The starting design is a 67-residue, three-helix minibinder modelled against a bacterial dihydrofolate reductase.

Target sequence: MDSPSLTLIAAMDRNRAIGKGGRLPWHLPDDLRRFKALTLGHTVLMGRKTFESIGRPLPGRRNVVLTRNPNFQAEGVEVVPTLQAGLAGGEIMVIGGGEVYALALPLARRMWLTLVDTEITEADTFFPEFDPSEWRETGRAFHPADGQHPFSFSFLDLERR

Starting binder: DDDDDDLEIFQYFQYFKFLAEELKKGSAKDRKKALKLLRKEFGYFEETFPDRVDEARRLLRKRLKKQ

A model of the two together, with the target as the first chain:
Amino acid sequence: MDSPSLTLIAAMDRNRAIGKGGRLPWHLPDDLRRFKALTLGHTVLMGRKTFESIGRPLPGRRNVVLTRNPNFQAEGVEVVPTLQAGLAGGEIMVIGGGEVYALALPLARRMWLTLVDTEITEADTFFPEFDPSEWRETGRAFHPADGQHPFSFSFLDLERR
Amino acid sequence: DDDDDDLEIFQYFQYFKFLAEELKKGSAKDRKKALKLLRKEFGYFEETFPDRVDEARRLLRKRLKKQ
Repeated sequence: MDSPSLTLIAAMDRNRAIGKGGRLPWHLPDDLRRFKALTLGHTVLMGRKTFESIGRPLPGRRNVVLTRNPNFQAEGVEVVPTLQAGLAGGEIMVIGGGEVYALALPLARRMWLTLVDTEITEADTFFPEFDPSEWRETGRAFHPADGQHPFSFSFLDLERR
Repeated sequence: DDDDDDLEIFQYFQYFKFLAEELKKGSAKDRKKALKLLRKEFGYFEETFPDRVDEARRLLRKRLKKQ
């Protein structure tokens, strides 16, 4: 059986913060546009809290929600109790939250990160620490702050060595 | 049917909720920054999605209400 192809897609501040109070602490339209371009037509895998934060399944994508809550169900999503149960063949885009990133990181072959040039006070959800020597940078693009983007940020593409 | 608009509106609503919390609990500096951002983002939202403005206002009133 071939191993699944997992890609982590995440936006984080300088301290790897990805959320505060169950919400993204920024609004970056061009990051959303990139997220759509990278995920459309693929499987997206997320935790229950991330799904509830989005509030509905993402259209044009196979939505998989990882939770150990046996009572959880939602129209338009596939619910799985373990990461392995969610690893149906093909490429899988892991979109959060922090616990799901941590579970997926050891199996991931790629990360498409957005590094937001800010430091969020009292953030409560973080991207897992990872060893940079295990990853090769395959792309980097800087996006300046502008009228619609209060922070500059960089797209960083990584592949596991 | 316009899935792109729905996700974009959702992200605006999430950010409005975030900014509302900053307005309630931040330092004077953080609250001033959050208010400036909220005015700007709400203005852009009004121009882009005028038919959803009443919903956004209700959301903000609810989040800014204090116990």

Helix 1 makes most of the contacts. Its Leu7 sits against the target's Leu32 and Leu58, Tyr15 lies along the target's Pro25, Trp26 and His27, and Phe18 and Glu22 meet the target's Lys20. Helix 2 reaches the target loop around Gln148 and Pro150. All structures and binding effects here are a model's assessment of the interface, computed rather than measured.

## Around the target's His27

What's the binding verdict on L7E/Y12T/Y15K/E41V? Unfavorable: predicted binding is weaker. In the parent, Tyr12, Tyr15 and Glu41 all contact the target's His27, while Leu7 covers a nonpolar patch. The mutant cannot be placed reliably. Losing rings and adding charge at packing positions may hurt, but no single mutation can be blamed.

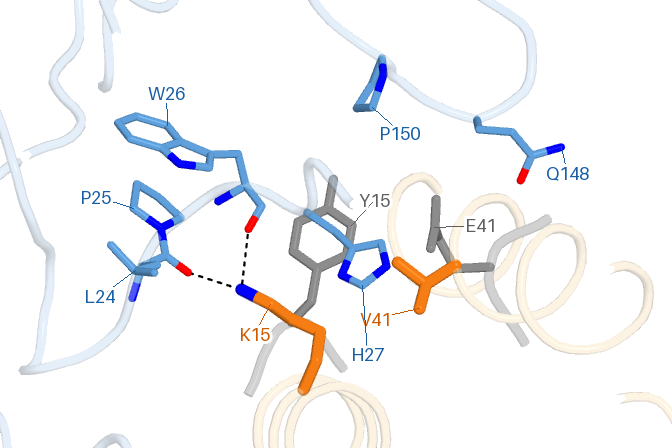
Y15K and E41V near the target's Pro25, Trp26 and His27, with old side chains in gray, new ones in orange and target residues in blue. Each close-up shows one of several predicted models, with close polar atoms joined by dashes; a bond that most other predictions lack is treated as absent in the text.

## Tyrosine at position 22

If the parent acquires E22Y, which way does binding move? Sharply downward, the model predicts. The binder's Glu22 forms a salt bridge with the target's Lys20, which a neutral, bulky tyrosine cannot reproduce. The mutant has no dependable pose, but the lost charge pair is a plausible cause.

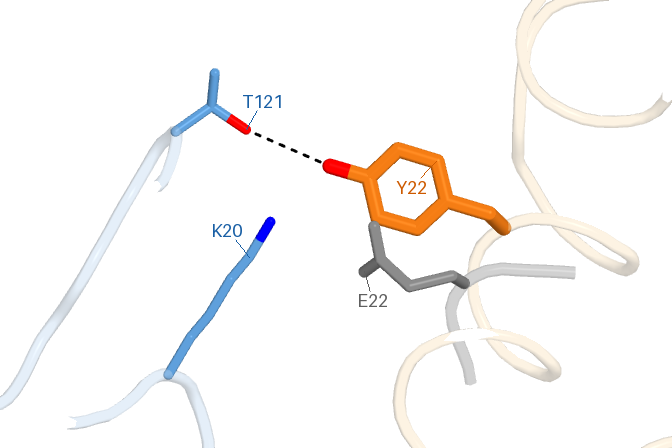
E22Y beside the target's Lys20 and Thr121.

## Positions 7, 25 and 37

Does L7R/K25E/L37P disrupt association with the target? Yes, binding is predicted to weaken, and no clear pose emerges. Arginine brings charge to Leu7's nonpolar site, and proline may distort helix 2 where Leu37 rests on the target's Pro150. The binder's Lys25 has no consistent contact to lose.

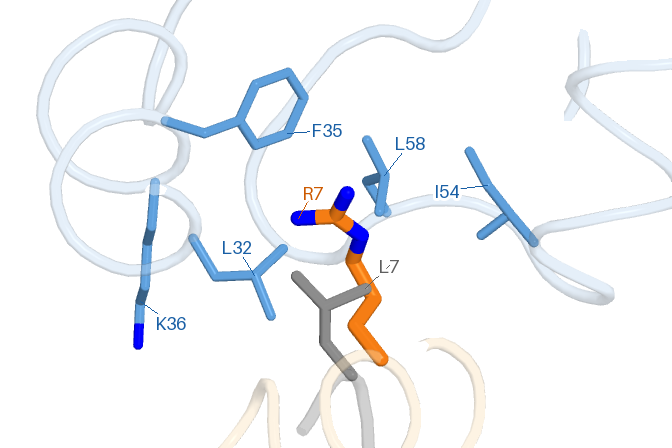
L7R among the target's Leu32, Lys36 and Leu58.

## Two tyrosines and a lysine

Does binding survive Y15F/K17E/Y44A intact? Yes, and it is predicted to improve, so this mutant becomes the parent. The binder's Phe15 keeps the tyrosine's contacts with the target's Pro25, Trp26 and His27, suggesting the hydroxyl is dispensable. Where Lys17 put a positive charge against the target's Arg23, Glu17 keeps the packing and adds a salt bridge. Ala44 gives up contact with the target's Gln148.

Nearby, the binder's Gln14 gains a hydrogen bond to the backbone of the target's Leu24, and Phe18 reaches the target's Ile120. The charge reversal is an appealing explanation, though it is never tested alone.

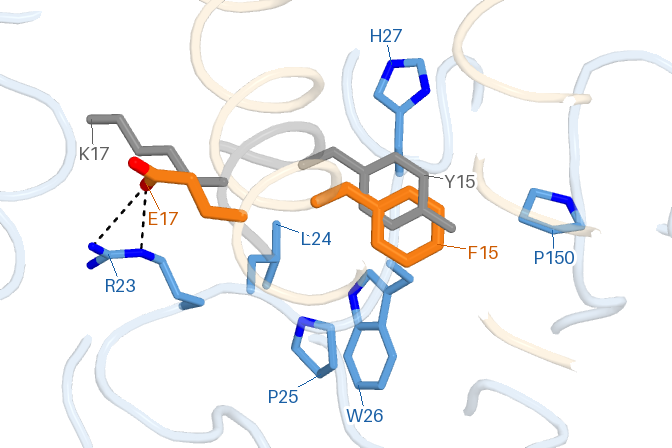
Y15F and K17E alongside the target's Arg23, Pro25, Trp26 and His27.

## Aromatics near the target's Arg23

What does F10M/Q14F/E17W/D30Q do to binding? Predicted binding becomes much weaker. The binder's Met10 still lies on the target's Ser53 and Ile54, but polar links disappear elsewhere. Phe14 loses the hydrogen bond to the target's Leu24, Trp17 the salt bridge to its Arg23, and Gln30 the hydrogen bond to its Thr121. Both new rings touch Arg23, apparently without making up the difference.

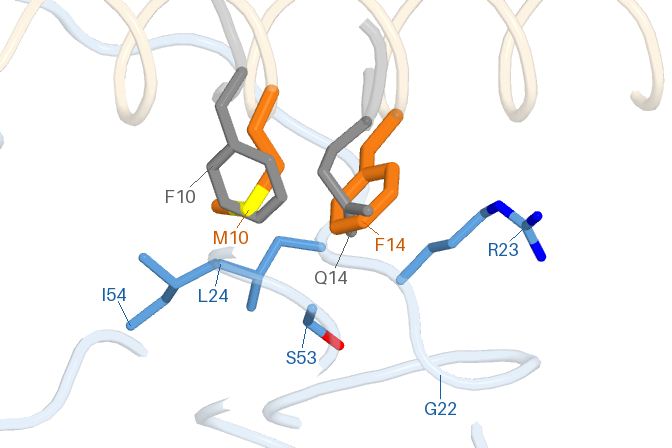
Q14F and F10M with the target's Arg23, Leu24, Ser53 and Ile54.

## The start of helix 1

What's the verdict on D4V/D6M/L7E? Unfavorable, with weaker binding expected. The binder's Val4 and Met6 give up salt bridges to the target's Lys36 and Arg56. Glu7 trades packing against the target's Leu32, Lys36 and Leu58 for a salt bridge to its Arg61. Neither that nor a new hydrogen bond from the binder's Gln14 to the target's Ser53 backbone seems to compensate.

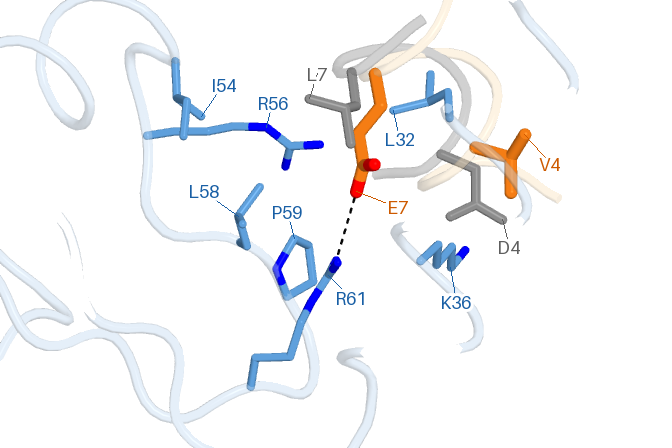
L7E and D4V near the target's Leu32, Lys36, Leu58 and Arg61.

## Positions 7, 15, 18 and 63

Suppose the parent picks up L7Y/F15L/F18N/R63Y: where does binding go? Far down, in the prediction, and the mutant's placement is uncertain. It loses both phenyl rings around the target's Pro25 and puts a larger residue in Leu7's place. Replacing the binder's Arg63 removes a like charge near the target's Arg23, but any benefit is probably swamped by disturbed packing.

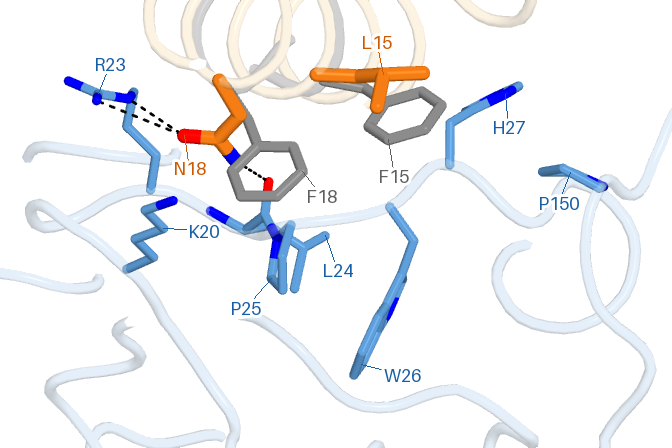
F18N and F15L by the target's Lys20, Pro25, Trp26 and His27.

## Around the target's Leu32

Does L7M/E8L/Q11G/D51G disrupt association? No, predicted binding is much stronger, and this is the new parent. The binder's Met7 lies across the target's Leu32, Arg33 and Lys36, exchanging leucine's contact with Leu58 for Arg33. Leu8 covers the target's Pro29 and Leu32, where glutamate met His27 and Leu32. Gly11 loses glutamine's packing on the target's Leu24 and Leu32, and binder position 51 stays out of contact.

The gain comes despite lost contacts, including the salt bridge from the binder's Asp6 to the target's Arg56. A better nonpolar match around Leu32 may be responsible, though the four mutations cannot be separated.

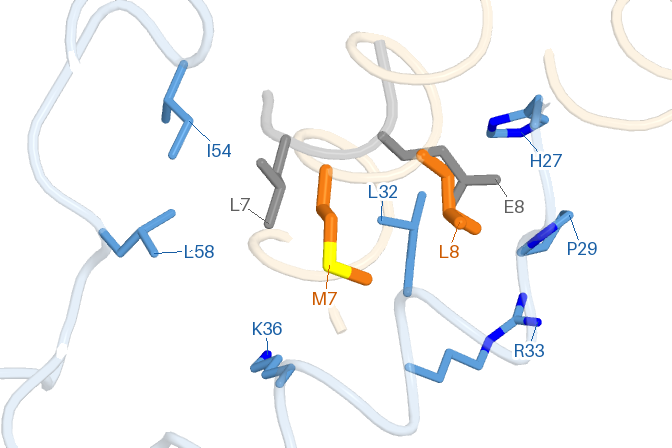
L7M and E8L against the target's Pro29, Leu32, Arg33 and Lys36.

## Positions 7, 8 and 18

Does binding come through M7I/L8E/F18Y intact? No, it is predicted to weaken greatly. The binder's shorter, branched Ile7 reaches only the target's Leu32. Glu8 swaps nonpolar packing for a salt bridge to the target's Arg33, while Glu41 gains a hydrogen bond to the target's His27. Tyr18 keeps the same partners as Phe18, so reduced packing at positions 7 and 8 is the more visible suspect, although the added hydroxyl could also matter.

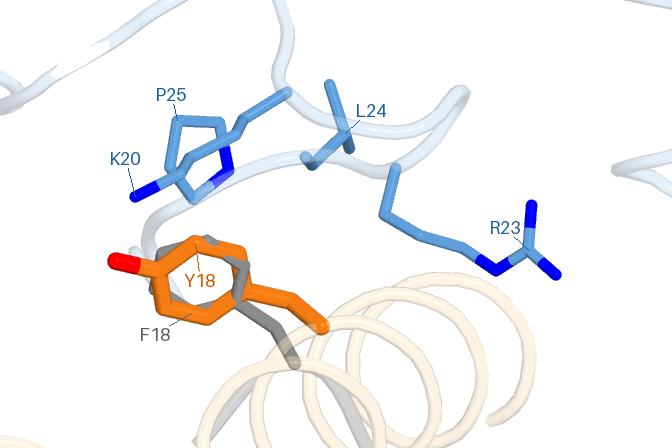
F18Y with the target's Lys20, Arg23 and Pro25.

## The middle of helix 1

What consequence does L8R/Y12L/Q14E have? Computed binding becomes much weaker, and the binder adopts a different pose. Position 8 leaves the target's Pro29 and Leu32, with arginine hydrogen-bonding to the target backbone at Glu52 and Ser53. Position 12 loses the target's His27. Glu14, replacing a glutamine with only glancing contacts, pairs with the target's Lys36 and Arg61. These new bonds appear to be a poor substitute for the original fit.

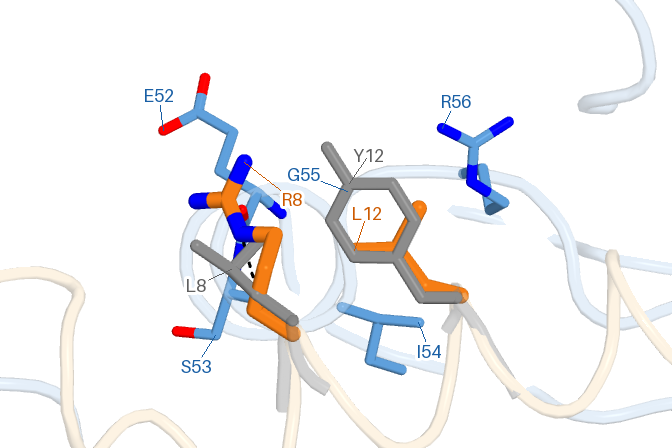
L8R and Y12L near the target's Glu52, Ser53 and Arg56, with the old binder laid onto the new pose.

## An amide at position 41

What's the binding verdict on E41Q? Favorable: binding is predicted to strengthen, and the mutation is carried forward. Both glutamate and glutamine rest against the target's Pro150, so the contacts do not explain the gain. One possibility is that a neutral amide is easier to shield from water beside a nonpolar ring.

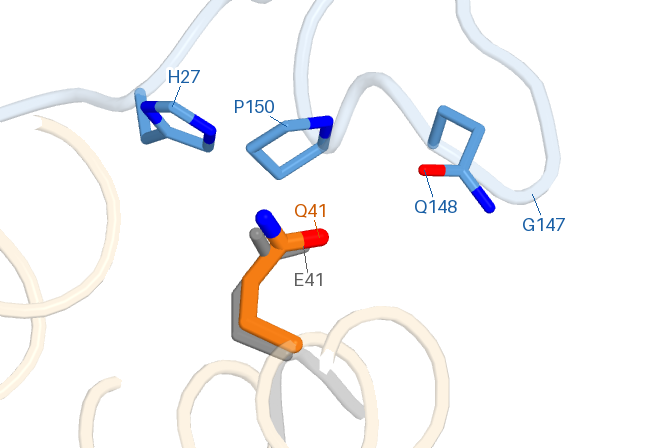
E41Q beside the target's His27, Gln148 and Pro150.

## Positions 3, 4, 12 and 48

Which way would binding move with D3I/D4Q/Y12Q/T48Y? Steeply downward, by prediction. Replacing the binder's Asp3 and Asp4 removes their salt bridges to the target's Lys36 and Arg56 patch. Gln12 still meets the target's His27 and Tyr48 leans on its Gln148, but the hydrogen bonds that Tyr12 and Thr48 make to Gln148 vanish.

Packing shifts too: Met7 loses the target's Arg33 and Leu37 its Phe151, while Phe15 gains its Pro150. The cost may be spread across several sites.

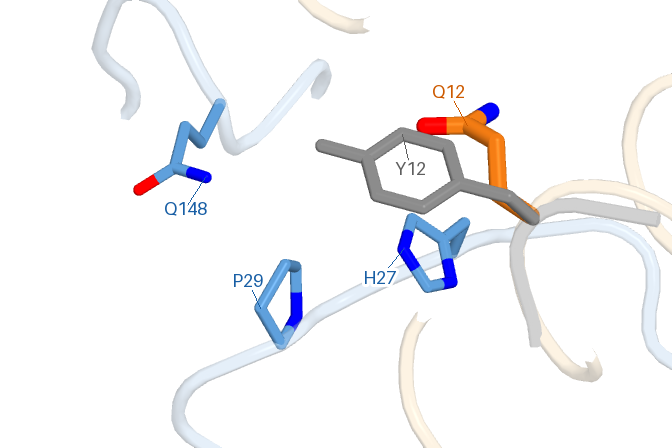
Y12Q near the target's His27, Pro29 and Gln148.

## Three lysines

Does F10K/R39K/G43K disrupt association? No, predicted binding is about the same, and the parent is retained. The binder's Lys10 only grazes the target's Ile54, on which Phe10 rests, and positions 39 and 43 remain off the interface. The ring may be dispensable, or its loss may be offset by new hydrogen bonds from the binder's Gln14 to the target backbone at Leu24 and Trp26.

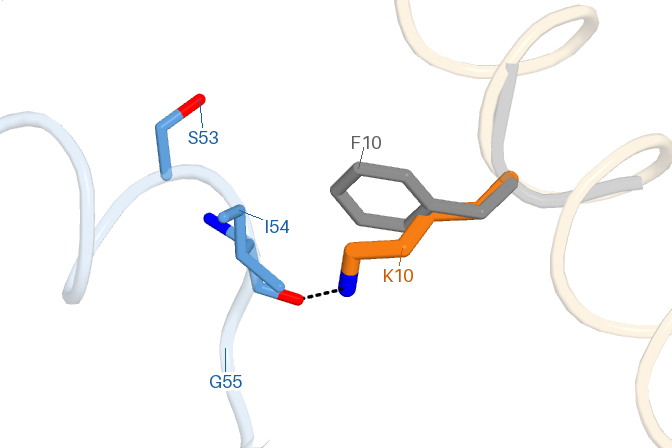
F10K next to the target's Ser53, Ile54 and Gly55.

## A longer acid at position 3

Does binding survive D3E? Yes, it is computed to be essentially unchanged, and the parent keeps Asp3. That aspartate pairs with the target's Lys36 and Arg56, whereas glutamate pairs with the target's Arg61 and touches its Pro59. This basic region seems to offer an acid alternative partners.

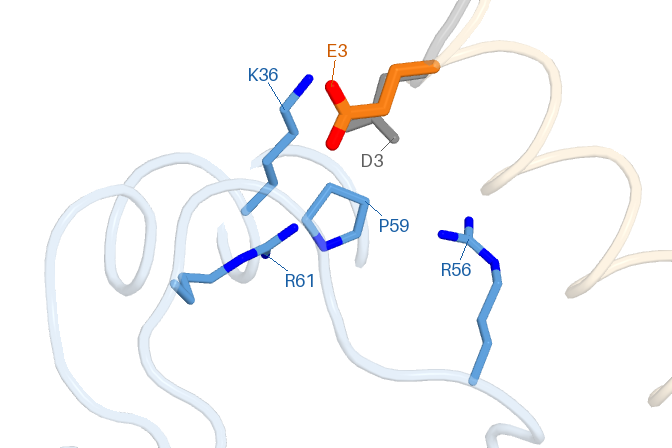
D3E among the target's Lys36, Arg56, Pro59 and Arg61.

## Glutamine at position 40

What effect does K40Q have on binding? None to speak of in the prediction, so it is not kept. The binder's Lys40 has no lasting target contact, and glutamine merely brushes the target's Asp146 and Pro150, consistent with a peripheral position.

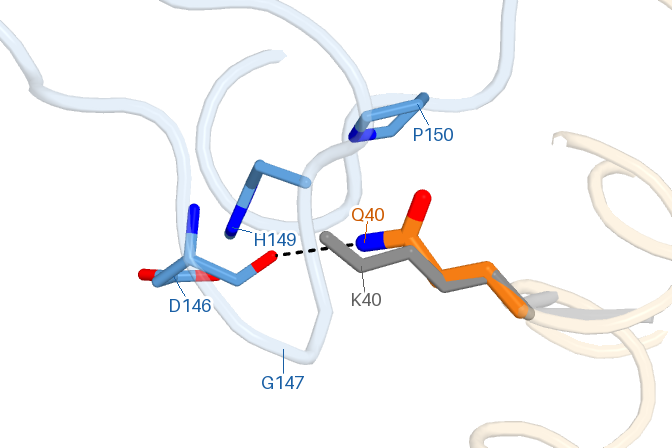
K40Q near the target's Asp146 and Pro150.

## Glycine in helix 3

What's the verdict on A56G? Indifferent: no real change in binding is predicted, and the parent stands. Neither residue engages the target. Glycine generally makes helices less stable, but no such cost is apparent at this interface.

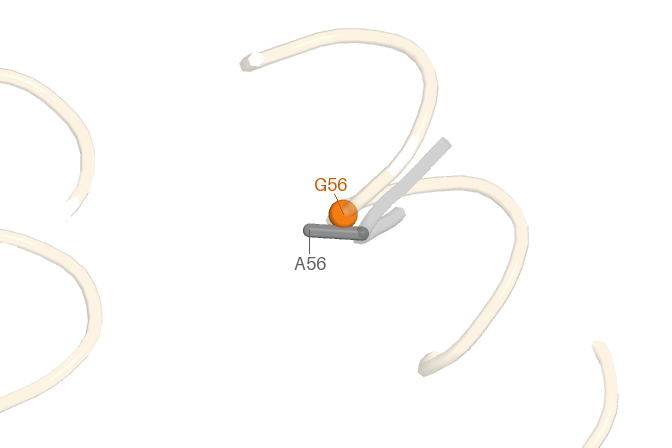
A56G, with no target residue close enough to be drawn.

## Positions 18, 22 and 47

If the parent takes on F18L/E22D/E47P, where does binding head? Downward, the model predicts, so the mutations are left behind. The binder's Leu18 keeps the ring's partners, the target's Lys20, Arg23 and Pro25, and Asp22 preserves the salt bridge to Lys20. Pro47 loses a faint contact with the target's Gln148.

Elsewhere, the binder's Asp30 loses its hydrogen bond to the target's Thr121, while Gln14 gains contacts with the target's Arg23 and Leu24. The contacts give no clear explanation. Smaller side chains may fit less snugly, or proline may strain helix 2.

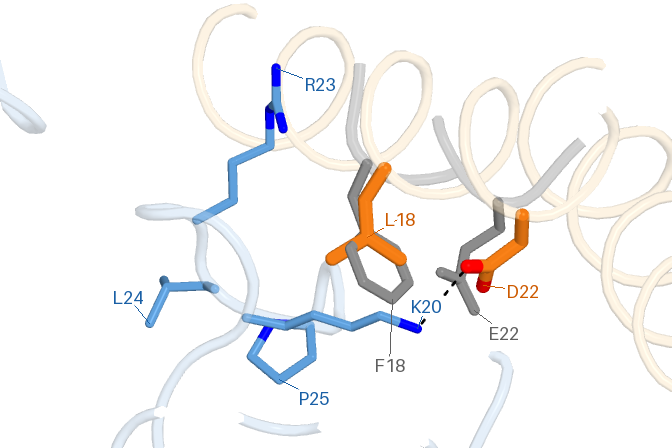
F18L and E22D beside the target's Lys20, Arg23 and Pro25.

## What this target wants

The best design combines Y15F/K17E/Y44A, L7M/E8L/Q11G/D51G and E41Q. Its interface is confidently modelled, and its predicted binding is far better than the starting design's.

Final binder: DDDDDDMLIFGYFQFFEFLAEELKKGSAKDRKKALKLLRKQFGAFEETFPGRVDEARRLLRKRLKKQ

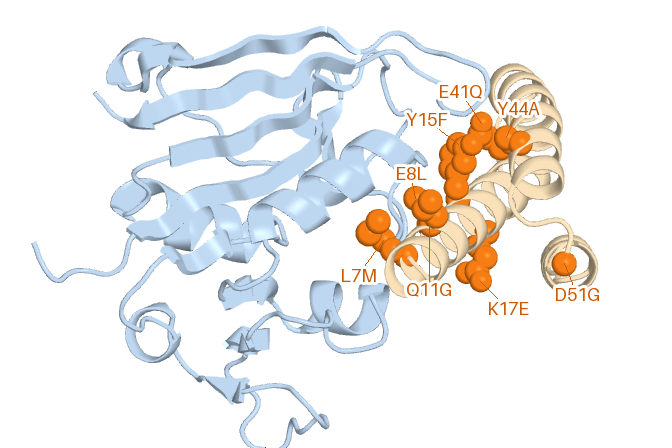
The final complex, with the target in pale blue, the binder in pale orange and side chains that differ from the start as orange spheres.

The predictions favor a nonpolar face along helix 1. Met7 and Leu8 cover the area around the target's Leu32, Tyr12 meets its His27 and Gln148, and the rings of Phe15 and Phe18 lie around its Pro25.

They also favor acids facing the target's basic residues: Asp3 and Asp4 toward its Lys36 and Arg56 patch, Glu17 toward its Arg23, and Glu22 toward its Lys20. On helix 2, neutral Gln41 is preferred beside the target's Pro150, while Asp30 and Thr48 supply hydrogen bonds to its Thr121 and Gln148. The preferences at binder positions 22 and 41 rest on single mutations, and the others are inferred from combinations.

The changes tried at binder positions 39, 40, 43 and 56 make little predicted difference. The features to avoid are those seen in mutants with weaker computed binding: charge at positions 7 or 8, loss of the rings at 12, 15 or 18, neutral replacements for the salt-bridging acids, and proline in helix 2.